# Reading the interface between a minibinder and a GGDEF domain-containing protein

The starting design is a 79-residue minibinder whose three helices lie against a largely helical surface of its target, a GGDEF domain-containing protein from Micromonosporaceae. Every structure and binding outcome here is computed rather than measured.

Target sequence: MSLPLIMIATASVAFTLGGLTMWPFIRRLRNHLTDAIWQLEHDPVTGMLNRAGLIAAHATLAEADNAGPIIVALIDLDDFKPVNDTHGHDRGDEILVAVGDRIRDIAALHGGTAGRLAGDEYAALLPVRTHDLARIADTFVALISQPVELTADGKPITVTVTASVGLALAEATDPFEEVALRRADIAMYHAKHHGRNRHAVYEPGMAMPTADSRRGPRLRDRQLNDEAMA

Starting binder sequence: SLKEIIKEQVKKLKEKYEKIDKKMPEKDKEEEKDQYEPFGEVIKELEEIADTLPEEEFLIKASAIAGAHAAKMFLLLLL

In silico complex, binder last:
């Protein structure tokens, strides 16, 4: 073998061995960065958008040249804490995933997106394709209430959760949390107040109850005890 | 180069982080501090070593920094 050919072969082997030595570090680093980029805008439990991801999705609509009306849904699972207390956090997370998948699928059917804002709270952001918000809201309520099939301690179980759903129209240029989500939150509160497992659609003049209308025994008793006895 | 490929991923992470940081209300930032602030910290650490370390040292140390971030985010999920 000629001297130039030996030198080329030796250099090729050294280059290959250097690459193989560094490959595990490079692969792991790229995977971690890819995961970090994804986690900025996604909830790791459900794989849905998180709050930051929904804010970013709304900002895209608000920055469009012909930004128009949007539908915002706010969805709160009814009595989810007792489900966690009964079945544990792992089964609770499985329910959050199953319900989240239904919410994301409904949002996608309407050309929108969905996310998880907090423990048992979800939101959807939809373009306006119809003004029949009640029908959209009924779909969320009906499909969320479908049984969730789980396995606990090697045994099949079925768990049902319901939701209180608020829908609202807003302009995409309206502040997302202060206007669009706030309107949906007011509607969702009315759904909760009227028995849960239902929807409400925001209408102008609908309001969140004041402290006076929410003055239950605990709130009044606490104020009297703290101020009267101080 | 491999360092430049990784720097492009860090730049993408930073651009997404800064867009969220600009748009997210201060109330939400405070409520989600444990989930959000670590991304700013890891970006800062990675940029610092990208400016100071040659390629091999950068890749090894960046892998350790990114792995520590992933472990921290995993622990936050469990709590």

Binder helix 1 follows a hydrophobic stripe through target I26, L33, I37 and L40. The next loop and the start of helix 2 meet target R51, A52 and I55, while helix 3 covers target M22, F25 and H32. Each mutant is made from, and compared with, the baseline, meaning the best design so far.

## Along the hydrophobic stripe

Q: Does the L59→A mutant show higher predicted affinity than the baseline?

A: No, lower. In binder helix 3, L59 rests against target M22 and I26. Alanine leaves no reliable pose, probably because it is too short to cover this nonpolar patch. Leucine stays.

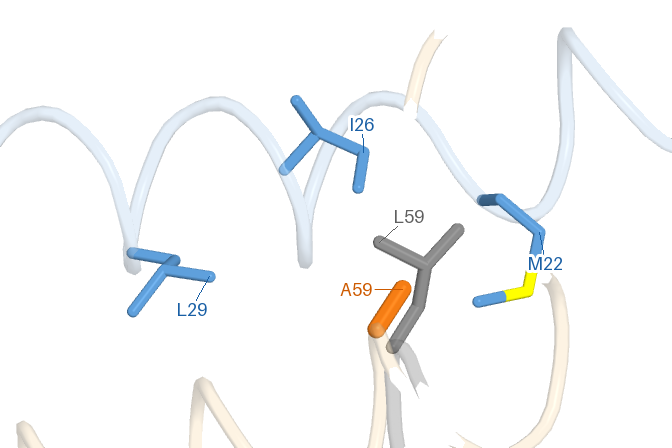
L59→A beside target M22, I26 and L29, with the old side chain gray, the new one orange and target residues blue. Only one of the repeated predictions is pictured each time, with dashes for its possible hydrogen bonds; some don't hold up in repeat predictions, and the text doesn't count them.

Q: Would L2→A disrupt predicted binding?

A: No, it greatly enhances modelled binding and becomes the baseline. At the start of binder helix 1, both side chains touch target I26, and binder I60 now reaches target F25. The smaller residue may let the helices settle better, though the contacts hardly explain so large a gain.

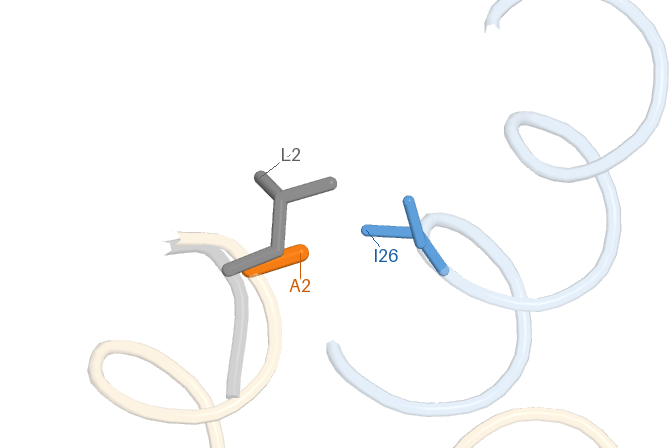
L2→A next to target I26.

Q: After K12→I, does predicted binding go down?

A: No, it goes up, and the replacement is kept. Both residues lean from binder helix 1 onto target I37, where isoleucine is plausibly the better nonpolar partner. The gain comes even though binder K23 trades its salt bridge with target E63 for contact with target I55.

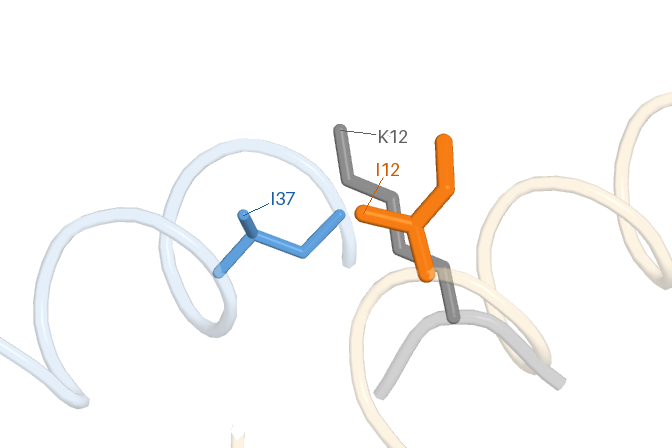
K12→I next to target I37.

Q: True or false: Q9→W/Y36→L/S63→I would cost the binder some predicted binding.

A: True, much is lost, and the baseline stands. Binder Q9 hydrogen-bonds to target T34 and the backbone of R30, whereas tryptophan only lies against target L33 and I37. In helix 2, the new L36 grazes target L40 and A52, where tyrosine has no steady partner. In helix 3, I63 adds target L29 to serine's contact with F25. The lost hydrogen bonds are a likely cause, but no replacement is isolated here.

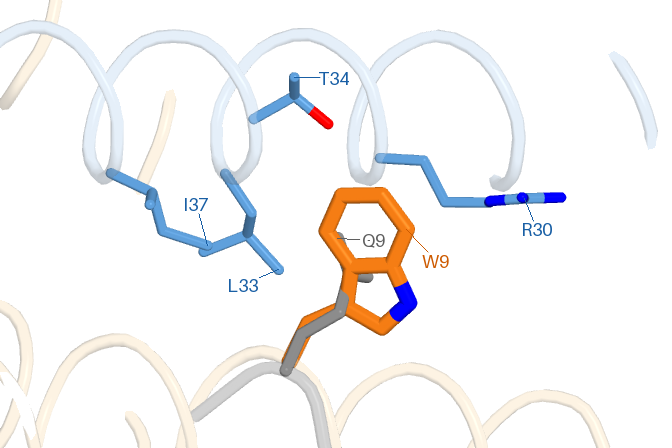
Q9→W among target R30, L33, T34 and I37.

## Helix 1 and the adjoining loop

Q: Would K23→F/A62→F/M73→N hurt the binder's modelled grip?

A: Yes, it would weaken it severely, so none of these is kept. In the baseline, binder K23 ends helix 1 against target I55 and A59. On helix 3, binder A62 meets target L29 and binder M73 brushes target Q39. The mutant cannot be placed with confidence. Phenylalanine might crowd the alanine's space, but any of the replacements could be responsible.

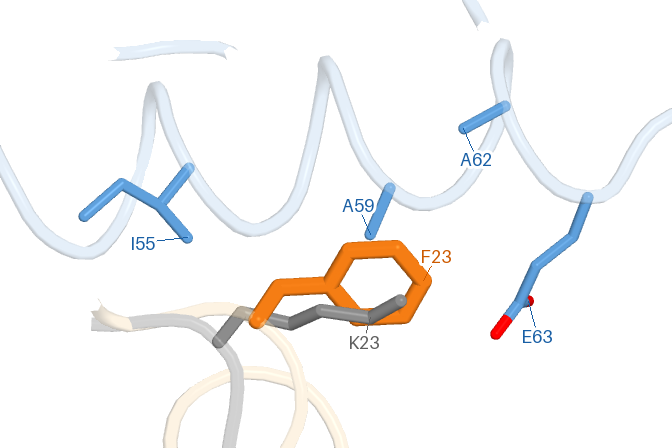
K23→F near target I55, A59 and E63.

Q: Does A2→L reduce predicted binding?

A: Yes, sharply, so alanine stays. The restored leucine still touches target I26, but binder L59 loses its contact with that residue. The swap favors alanine in both directions, suggesting that bulk at this tip interferes with neighboring packing.

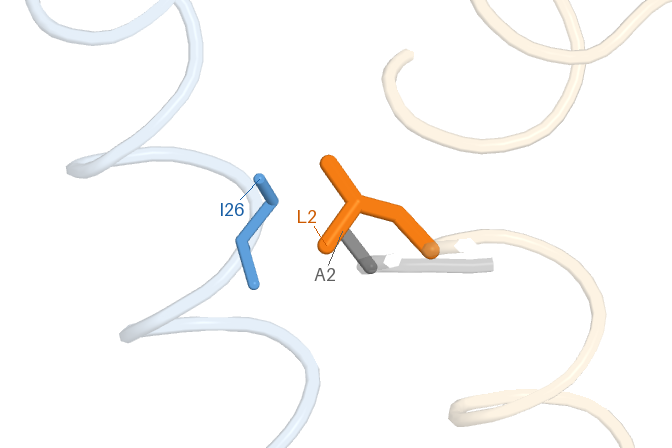
A2→L next to target I26.

Q: Does the Q9→E mutant show enhanced computed affinity over the baseline?

A: No, it is greatly diminished, and glutamine stays. Binder Q9 touches target L33 and hydrogen-bonds to T34 and the R30 backbone; with glutamate, no dependable pose emerges. Glutamate has nearly the same shape but is charged and lacks the amide's hydrogen-bond donor, which suggests that the amide itself matters.

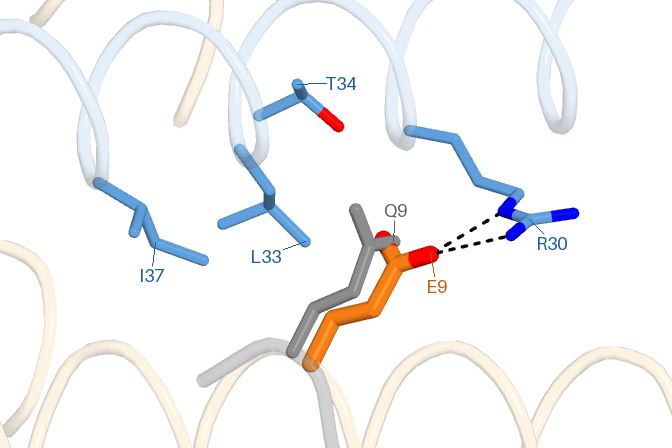
Q9→E among target R30, L33, T34 and I37.

Q: Would M24→K disrupt binding to the target?

A: Yes, predicted binding is badly disrupted, and methionine is retained. From the binder's loop, M24 nestles against target A52 and I55. The lysine mutant has no convincing placement, perhaps because burying a charge against these nonpolar residues is costly.

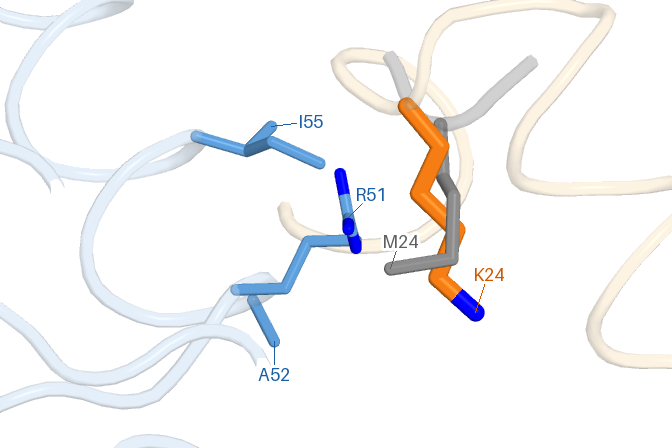
M24→K laid onto the baseline's pose, near target R51, A52 and I55.

## Helix 2 and its neighbors

Q: After V10→W/D28→Y/L77→V, does predicted binding fall?

A: No, it stays about level, and the baseline is unchanged. Binder W10 in helix 1 and V77 in helix 3 keep their predecessors' partners, target L33 and P44 respectively. In helix 2, Y28 still touches target R51, shedding both aspartate's salt bridge to it and a like-charge encounter with target E177. These effects may cancel.

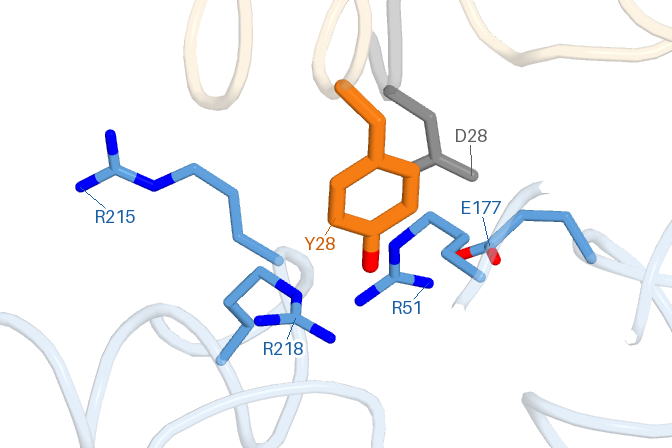
D28→Y near target R51, E177, R215 and R218.

Q: True or false: Y17→Q would cost the binder some binding.

A: True, a large loss is predicted, so tyrosine stays. Binder Y17, in helix 1, presses on target L40, and glutamine yields no trustworthy pose. The aromatic ring probably covers that leucine in a way a flexible polar side chain cannot.

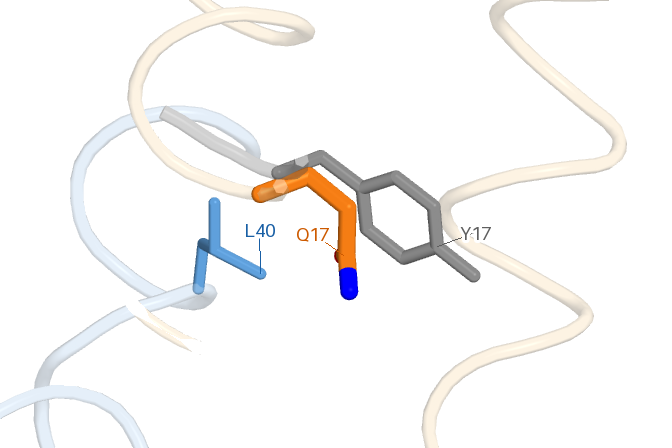
Y17→Q laid onto the baseline's pose, beside target L40.

Q: Would E32→A hurt the binder's predicted grip?

A: Yes, it would weaken it greatly, and glutamate remains. Binder E32, in helix 2, forms a salt bridge with target R51. Alanine makes no lasting contact, and binder D28 also stops packing against R51. The charge pair seems to anchor this part of the helix.

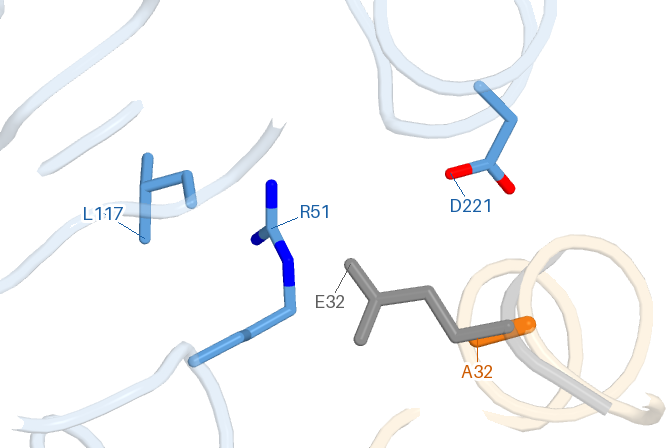
E32→A near target R51, L117 and D221.

Q: Does K16→Q/E56→Y/A66→L reduce computed binding?

A: Yes, heavily, and the mutant is set aside. The binder sits differently altogether. In helix 1, position 16 leaves target I37 for M22, F25 and a hydrogen bond to T21. In helix 3, position 56 moves from target M22 to L40, and position 66 from target H32 to I26, L29 and R30. With everything rearranged, no single replacement can be blamed.

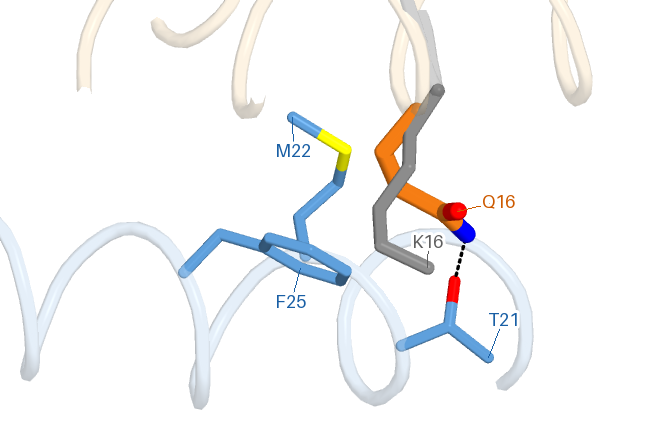
K16→Q with the old binder laid onto the new pose, near target T21, M22 and F25.

Q: Does the Y36→E mutant show greater predicted affinity than the baseline?

A: No, far less, so tyrosine is kept. Binder Y36 has no steady target partner, yet glutamate leaves the pose uncertain. The contacts do not explain this; the ring may support the binder's own fold.

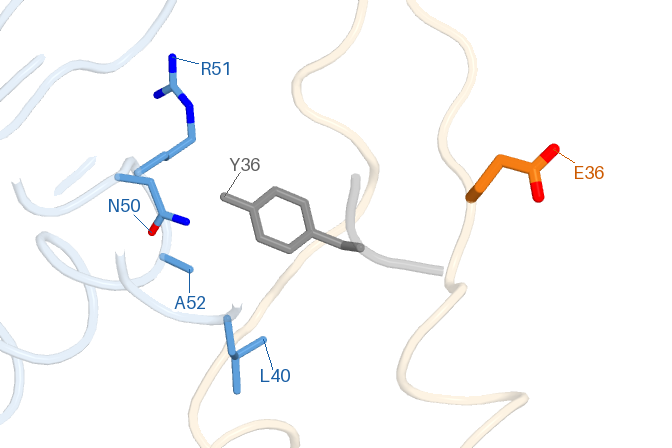
Y36→E laid onto the baseline's pose, near target L40, N50, R51 and A52.

Q: Would K23→H/D28→T/L79→Q disrupt binding?

A: No, it enhances predicted binding, and all three replacements enter the baseline. Binder H23 keeps lysine's contact with target A59, leaves I55 and hydrogen-bonds to E63. Binder T28 gives up the salt bridge with target R51 but turns a like-charge encounter with E177 into a hydrogen bond. Binder P25 also gains target E178, while terminal position 79 has no steady contact before or after. The new hydrogen bonds plausibly help, though the credit cannot be divided.

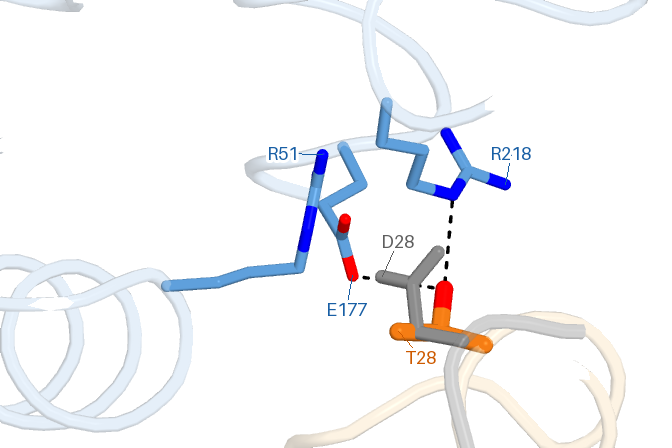
D28→T near target R51, E177 and R218.

## Around target L29 and H32

Q: After I6→V/F39→I/A66→I, does modelled binding go down?

A: Yes, it does, and the baseline stands. In helix 1, binder V6 keeps target L29 but loses R30 and L33. In helix 2, binder F39 covers target A36, Q39 and L40, whereas isoleucine only skims A36 and L40; binder L13 loses both. In helix 3, binder I66 adds target L29 and L33 to H32, apparently too little to offset the thinner packing elsewhere.

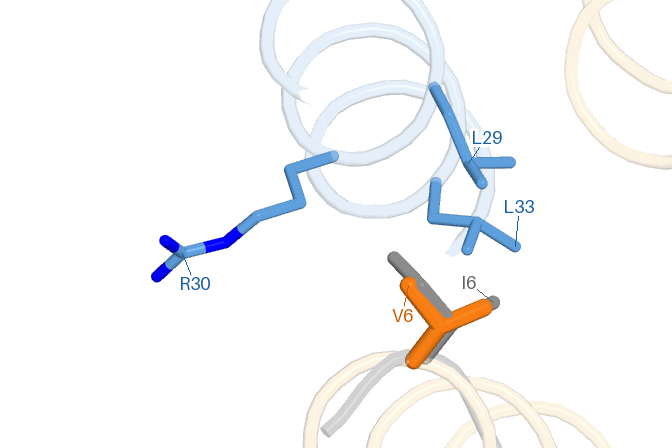
I6→V beside target L29, R30 and L33.

Q: True or false: S63→M would cost the binder some predicted binding.

A: False; it is about the same, and serine stays. From binder helix 3, methionine reaches beyond target F25 to R28 and L29. However, binder E56 and I60 lose target M22, and I60 also loses target F25, so the longer side chain appears merely to redistribute contact.

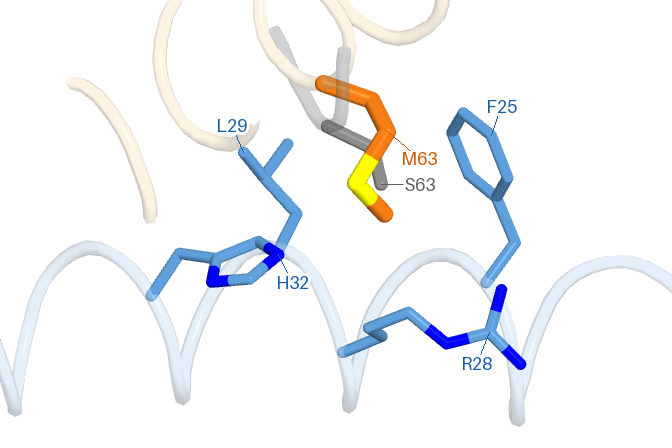
S63→M among target F25, R28, L29 and H32.

## The whole interface

The best design in the series carries L2→A/K12→I/K23→H/D28→T/L79→Q. It has a confidently modelled interface and is predicted to bind far better than the start.

Final binder sequence: SAKEIIKEQVKILKEKYEKIDKHMPEKTKEEEKDQYEPFGEVIKELEEIADTLPEEEFLIKASAIAGAHAAKMFLLLLQ

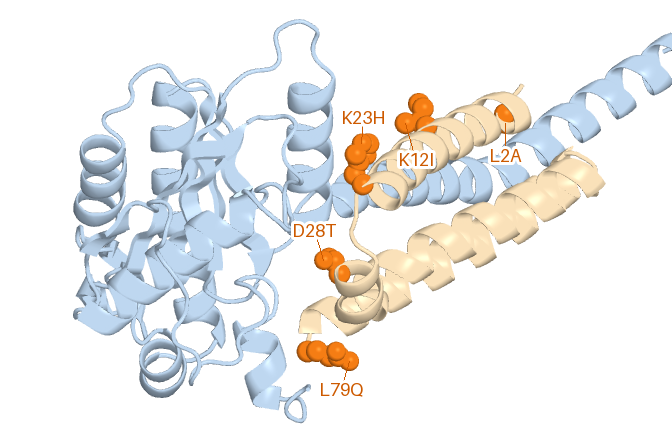
The final complex, with the target pale blue, the binder pale orange and side chains that differ from the start as orange spheres.

The predictions favor nonpolar cover for the target's helices, supplied by binder I12, Y17, M24 and L59, and probably I6 and F39. They also favor two polar anchors: the amide of binder Q9 at target R30 and T34, and the acid of binder E32 at target R51. Position 2 does better with a small side chain, and position 36 with tyrosine. Hydrogen-bonding residues at binder positions 23 and 28 appear to suit target E63 and E177, though they are only assessed together.

Binder positions 10, 63 and 77 show some tolerance. The predictions argue against adding charge at positions 9, 24 or 36, adding bulk at 2, removing the ring at 17, or trimming 32 or 59 to alanine.